Scientist: The target is a Paramecium translation elongation factor IF5A C-terminal domain-containing protein: MLYNLIPGKQSYLEKVQNVKQGDYLLFKDEPYKILKGQVKMSSHGICAYFKVEHAFSKQILEDKFHSNGYLEIPVIQFEEYNLVGINDDDFLSLLKSNGTIREDLKMPIYKELSNKIKMWFEDGKVIIVQIMKYLDKEEVFDARCDE

The starting minibinder is: QKIKAEELIAILERVKKSMEEGGGVDERDIRMFKQIKKIAIKYAKEIDEELYKKLENIFEPVMEKIKKKEKKKKKK

Folding the sequences together gives this model.
Amino acid sequence: MLYNLIPGKQSYLEKVQNVKQGDYLLFKDEPYKILKGQVKMSSHGICAYFKVEHAFSKQILEDKFHSNGYLEIPVIQFEEYNLVGINDDDFLSLLKSNGTIREDLKMPIYKELSNKIKMWFEDGKVIIVQIMKYLDKEEVFDARCDE
Amino acid sequence: QKIKAEELIAILERVKKSMEEGGGVDERDIRMFKQIKKIAIKYAKEIDEELYKKLENIFEPVMEKIKKKEKKKKKK
Repeated sequence: MLYNLIPGKQSYLEKVQNVKQGDYLLFKDEPYKILKGQVKMSSHGICAYFKVEHAFSKQILEDKFHSNGYLEIPVIQFEEYNLVGINDDDFLSLLKSNGTIREDLKMPIYKELSNKIKMWFEDGKVIIVQIMKYLDKEEVFDARCDE
Repeated sequence: QKIKAEELIAILERVKKSMEEGGGVDERDIRMFKQIKKIAIKYAKEIDEELYKKLENIFEPVMEKIKKKEKKKKKK
């Protein structure tokens, strides 16, 4: 069931008791993965706390995050690309299955992931880069080596 | 997840055309072409040997151009 917060925004409101570990919430328009949550009902309303991880930087936060028992949830889509180049300003050359190459996305800011991508690319591995789409934005989310 | 054979051939032809129209072969284009070649060979094992022949015809002119450029670098 979807609530429209802002017309055209790719998000919806969800009750705190309906989210699970592994779901994403929006905080300051950025996606955070829910690592742990506690929800308690009291005479003063809903008491809910969450431990979350920023999707891209992996920064950990602990907070309520909800407004009156509701969390904002992003509509997320993933796409995969083959990595065919790493450019001077850390922009990536990404090959899509339809034959197009895009060069508008940068290496991830999370150093452990960016270092793995660099190592695999220098080793000549076939690399698949996963992009997260959220709120009309796109960002490198993950990568894997195919061999 | 996998690129179809027809799309792979089209990608290589597009890269070849871009390299020919750019008037030269720089190191970034060489590395990108080699990476695309590696992807193509991996997927050719899953499709058939006819695909490898088509890819070889695309590769040969570009690889000859690359070899000539690398030879010039060694002489300097």

All structures and outcomes here are computed predictions, not laboratory measurements.

The first round makes the binder replacements Q1N, I3M and R31K. What happens?

Colleague: Q1 has no lasting target contact, I3 rests on the target's L95, and R31 on its F121. Predicted affinity is essentially unchanged, so the starting design stays. N1 finds no partner, M3 leaves L95, and K31 only grazes the target's V84. The binder's K38 also stops packing against the target's G124. These lost contacts apparently cost little here.

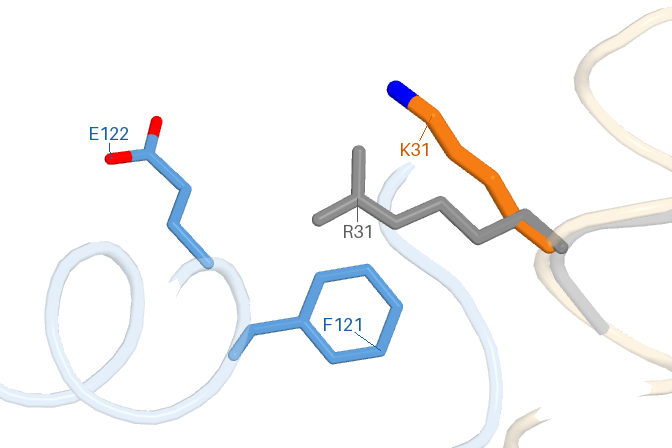
R31K near the target's F121 and E122, with the old side chain gray, the new one orange and target residues blue. The close-ups each come from a single predicted structure, whose polar contacts are dashed; the text follows the consensus of the predictions, so the two can differ.

Scientist: What about R28Y, R31L, Q35W and K42N, all in the binder's second helix?

Colleague: R28 hydrogen-bonds to the target's N87 and forms a salt bridge with E103. R31 lies against F121, Q35 fits against V84 and F121 while bonding to the K125 backbone, and K42 holds D146 by charge and a backbone hydrogen bond. The variant comes out behind in the prediction, with no reliable placement on the target. Removing so many polar links at once may be responsible.

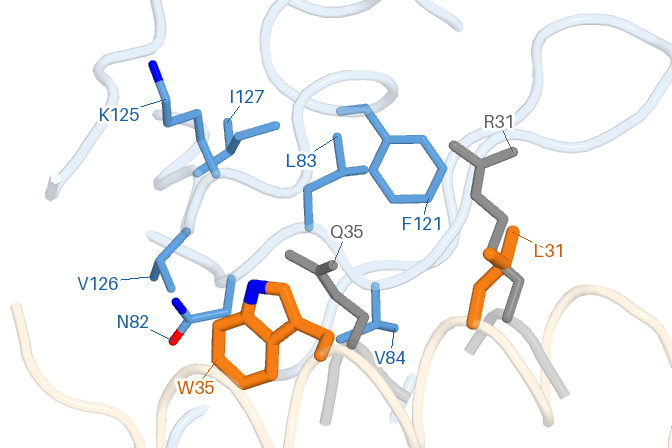
Q35W and R31L, overlaid on the earlier pose, near the target's V84, F121 and K125.

Scientist: And Q1G, I3Q, I36F and Y43Q?

Colleague: Q1 is free, I3 covers the target's L95, I36 meets V84, and Y43 brushes N82 and D146. Computed binding goes down, and the binder's position becomes uncertain. Glutamine may be too polar for L95, or phenylalanine too large beside V84, but the effects cannot be separated.

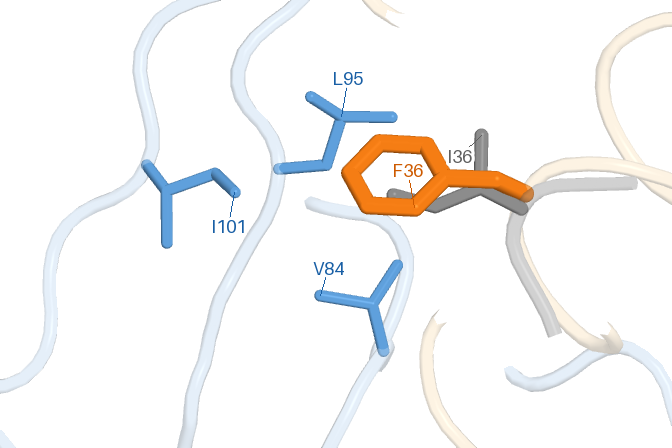
I36F beside the target's V84, L95 and I101.

Scientist: How does I3Q fare with R14M, M32E and I39K?

Colleague: I3 sits on the target's L95, while R14, in the first helix, leans on G99 and hydrogen-bonds to its backbone. M32 and I39, in the second, touch V84 and N82. The set is predicted to destabilize the complex, leaving no dependable pose. Methionine cannot supply arginine's side-chain hydrogen bond, and glutamate at 32 might be repelled by the target's nearby E103.

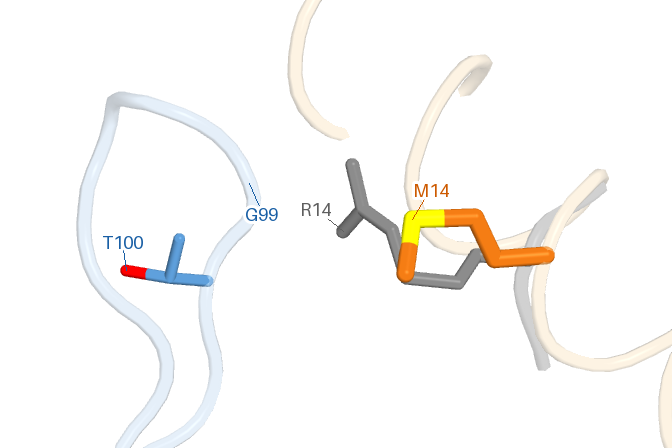
R14M, overlaid on the earlier pose, beside the target's G99 and T100.

Scientist: Next come I11V and K38R.

Colleague: I11 nestles against the target's L95 and G99. K38 lies on G124 and hydrogen-bonds to its backbone. Predicted affinity rises, making this the best design so far. V11 keeps the same partners, and R38 stays on G124 without the hydrogen bond. The binder's K42 trades its salt bridge with the target's D146 for packing against V126 and D146. That closer fit may help, though the contacts give no clear explanation.

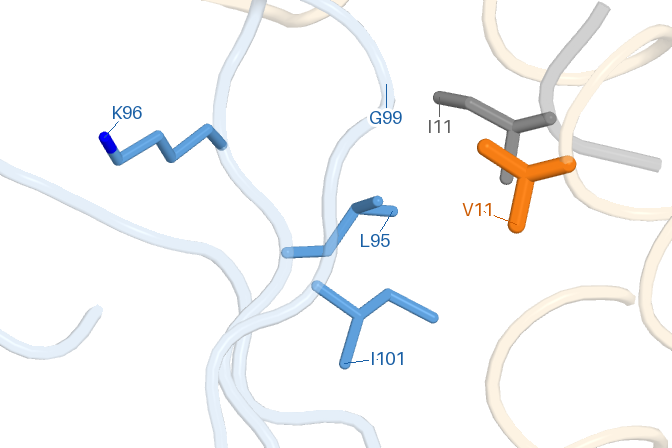
I11V among the target's L95, K96, G99 and I101.

Scientist: On that design, what do R31M, R38Y and I39Q do?

Colleague: R31 now only skims the target's V84 and E122, R38 rests on G124, and I39 sits against N82 and V126. Computed binding goes down sharply, and no trustworthy arrangement emerges. The helix loses positive charge on a face that meets acidic target residues, and a nonpolar contact turns polar. Either could contribute.

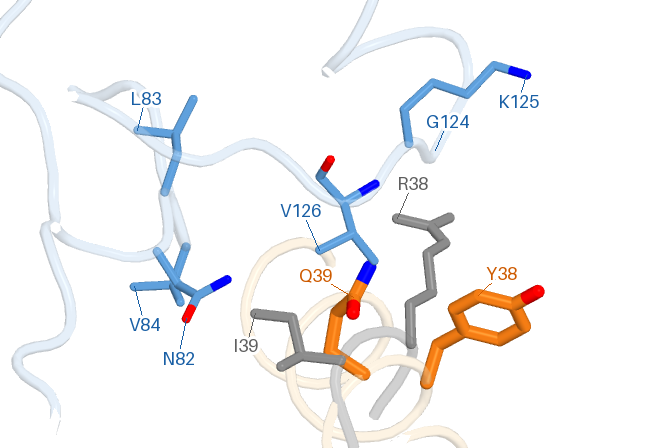
I39Q and R38Y, overlaid on the earlier pose, near the target's N82, G124 and V126.

Scientist: What about M32K with K42H?

Colleague: M32 contacts the target's V84. K42 lies along V126, D146 and E147, hydrogen-bonding to the backbone of the acidic pair. This combination is computed to be unfavorable, and its docking is unresolved. Histidine is shorter than lysine and mostly neutral, so it may suit that acidic patch poorly. The pair cannot tell us what K32 does alone.

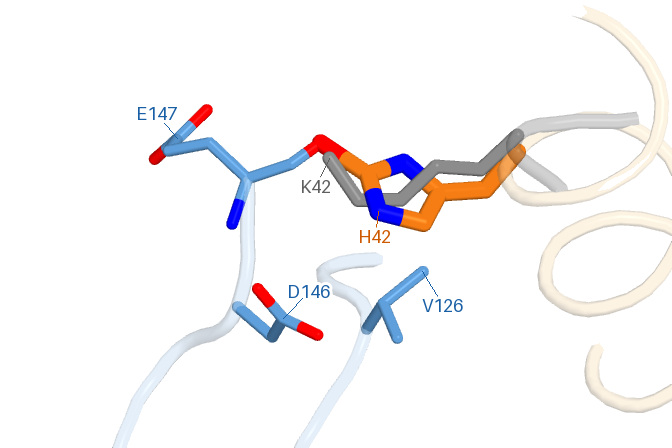
K42H near the target's V126, D146 and E147.

Scientist: Suppose the replacements are Q1R, I3L and Y43L.

Colleague: Q1 grazes the target's E80 and S97, I3 presses on L95 and S97, and Y43 lightly touches N82, V126, I128 and D146. Predicted affinity falls, without a credible pose to inspect. Tyrosine's ring and hydroxyl may matter more than those faint contacts suggest, but the cause is unclear.

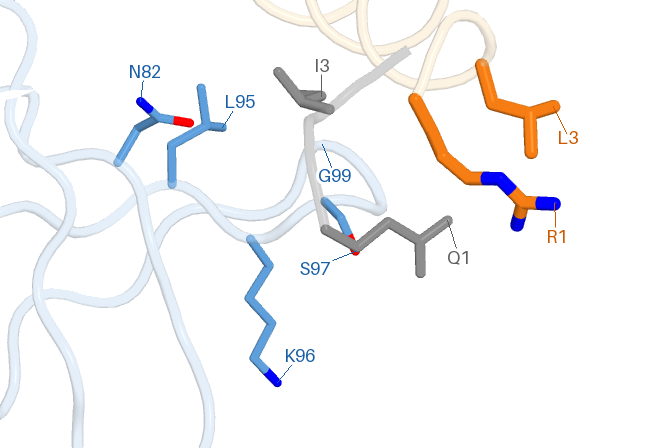
I3L and Q1R, overlaid on the earlier pose, near the target's N82, L95 and S97.

Scientist: And K2R, I3V, R31L and Q35M?

Colleague: K2 is just within reach of the target's S97, I3 covers L95 and S97, and R31 skims V84 and E122. Q35 still combines packing on V84 and F121 with its bond to the K125 backbone. The prediction puts this variant behind and cannot place it reliably. Methionine lacks the amide for that bond, a plausible cost, although both replacements of Q35 so far come with R31L.

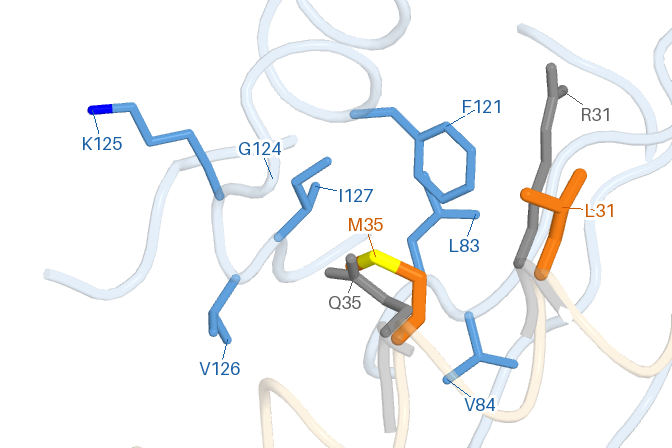
Q35M and R31L near the target's V84, F121 and K125.

Scientist: How about K4H with I36F?

Colleague: K4, in the opening loop, hardly reaches the target's S97, while I36 sits on V84. The pair is computed to be strongly unfavorable, with no convincing binding mode. Since K4 is peripheral and I36F also appears in an earlier setback, crowding by the ring is the likelier explanation.

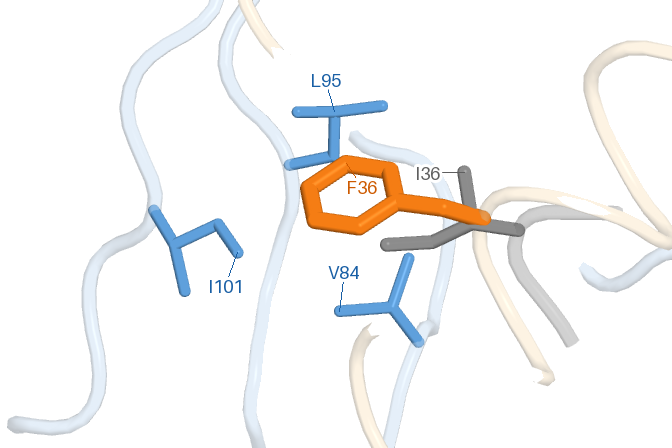
I36F with the target's V84, L95 and I101.

Scientist: The next round combines K2R, L8K, R14M and K42R.

Colleague: K2 and L8 brush the target's S97 and L95, respectively. R14 bonds to the G99 backbone, and K42 lies against V126, D146 and E147. Computed binding goes down, and the pose is doubtful. R14M again removes a hydrogen-bond donor, and L8K puts a charge near a nonpolar surface. R42 keeps its charge, but its broader tip may fit differently.

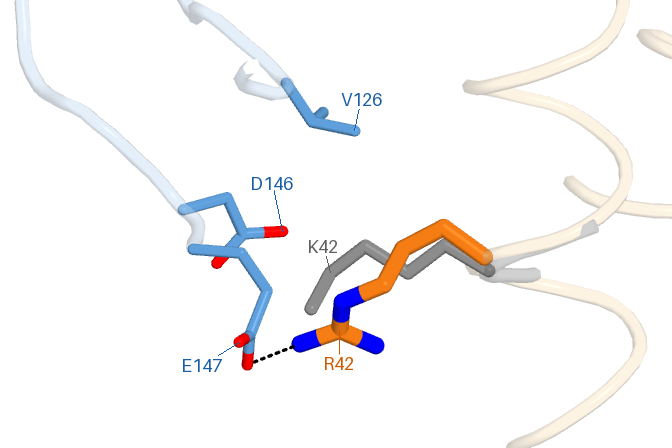
K42R beside the target's V126, D146 and E147.

Scientist: What follows from R28P, R31Y, R38E and Y43V?

Colleague: R28 rests on the target's N87 and R38 on G124. R31 has glancing contacts with V84 and E122, as Y43 does around N82 and V126. These replacements are predicted to destabilize the complex greatly, and the binder has no settled position. Proline may disturb the helix, and losing the arginines while adding glutamate probably suits the target's acidic residues badly.

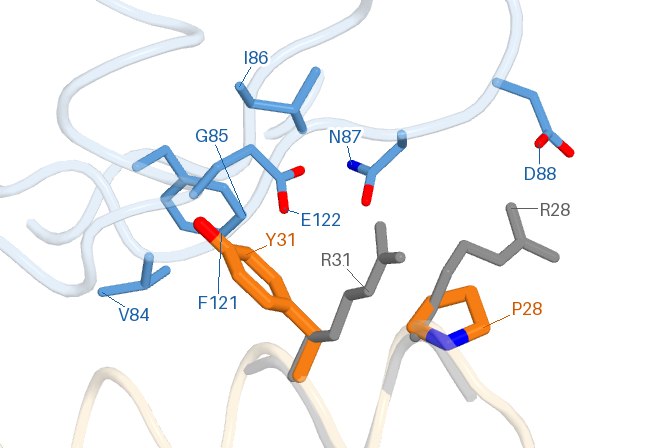
R31Y and R28P, overlaid on the earlier pose, near the target's N87, D88, F121 and E122.

Scientist: And E7T together with R31K?

Colleague: E7, in the first helix, leans on the target's N98, and R31 is still only marginally touching V84 and E122. This pair comes out ahead in the prediction and becomes the best design so far. T7 stays on N98, while K31 grazes V84, so the contacts do not explain the gain. Shedding a negative charge might help, but E7T is not tested alone.

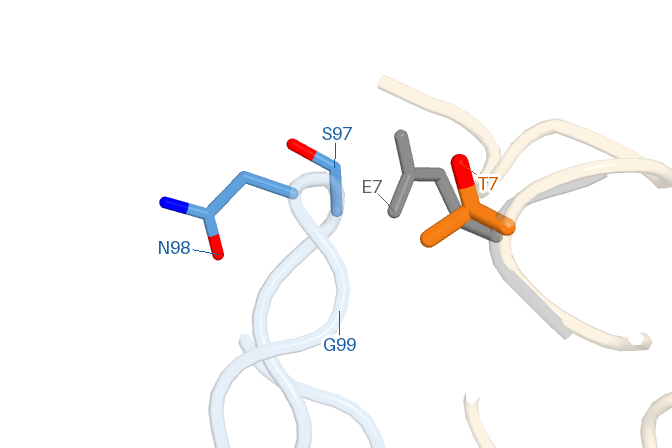
E7T beside the target's S97, N98 and G99.

Scientist: Building on that, what about I3F, L12A and M32K?

Colleague: I3 lies on the target's L95 and S97, L12 has no persistent target contact, and M32 meets V84. Predicted affinity rises substantially, and all three are carried forward. F3 keeps the same partners, and A12 stays clear. K32 still touches V84, but adds hydrogen bonds to N87 and S93 and a salt bridge with E103. The binder's R28 pairs with the target's D88, and K31 settles on F121, while V11 leaves L95 and K42 loses its bond to the D146 backbone.

Lysine plausibly suits position 32 because its carbon chain covers valine while its charged tip reaches polar partners. That makes K42H the likelier problem in the earlier pairing, though the background differs and F3 or A12 may share the credit here.

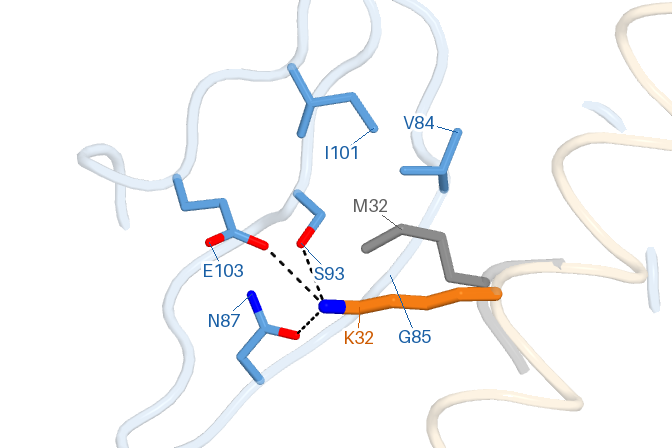
M32K among the target's V84, N87, S93 and E103.

Scientist: Then what do F3T and I36W do?

Colleague: F3 covers the target's L95 and S97, and I36 remains on V84. The variant comes out far behind in the prediction, with no secure pose. Threonine offers L95 much less nonpolar surface, and tryptophan probably crowds V84, as phenylalanine seems to.

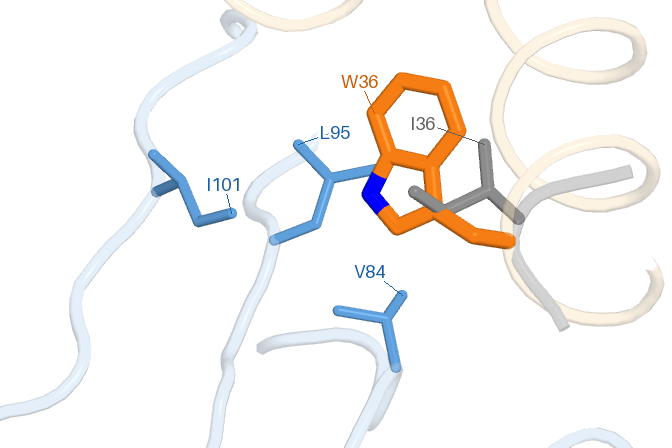
I36W near the target's V84, L95 and I101.

Scientist: And K2N, R28F, I39V and E64A?

Colleague: K2 grazes the target's S97, R28 has its salt bridge with D88, and I39 touches N82 and V126. E64, in the third helix, has no regular target contact. Computed binding goes up, so these are kept. N2 still grazes S97, F28 lies across N87 and D88, V39 retains only N82, and A64 stays away. The binder's Q1 gains a hydrogen bond to the target's N82, F3 extends to K96 and K32 packs against S93, while K31 leaves F121. Better packing may outweigh the lost salt bridge, but no single replacement can be credited.

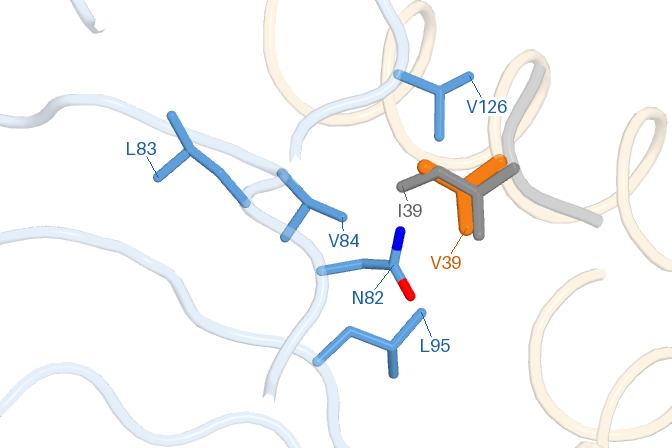
I39V near the target's N82, V84 and V126.

Scientist: Which design is best overall?

Colleague: That one, which comes out far ahead of the start and has a confidently predicted interface: QNFKAETLIAVAERVKKSMEEGGGVDEFDIKKFKQIKRVAIKYAKEIDEELYKKLENIFEPVMAKIKKKEKKKKKK

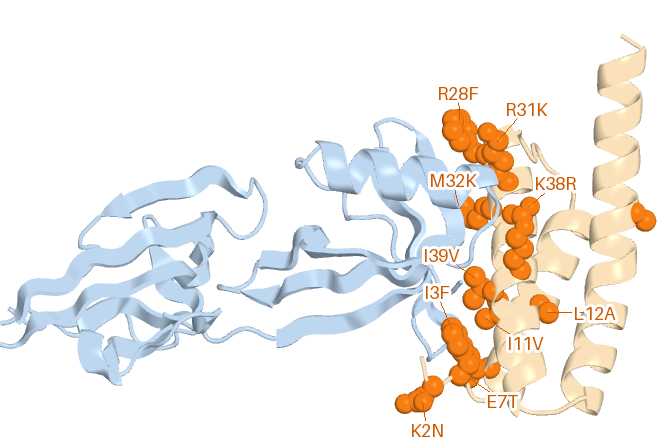
The final complex, with the target pale blue, the binder pale orange and side chains that differ from the start as orange spheres.

Scientist: So what does this target want from a binder?

Colleague: The predictions favor a second helix centered on the target's V84. There, K32 reaches on to S93 and E103, Q35 touches F121 and bonds to the K125 backbone, and I36 supplies aliphatic packing. Around them, the favored residues are phenylalanine at 28 over the target's N87 and D88, lysine at 31 and 42 for E122 and D146, arginine at 38 on G124, and a compact nonpolar residue at 39 with tyrosine at 43 against N82.

Near the binder's N-terminus, they favor Q1 bonding to the target's N82, an aromatic ring at 3 over L95, small T7 and V11 against N98 and G99, and R14 bonding to the G99 backbone.

They argue against aromatic bulk at 36, polar residues at 3 or 39, acids at 32 or 38, losing the positive charge at 31, and replacing R14, Q35, K42 or Y43. Because every round combines replacements, each of these preferences remains an inference.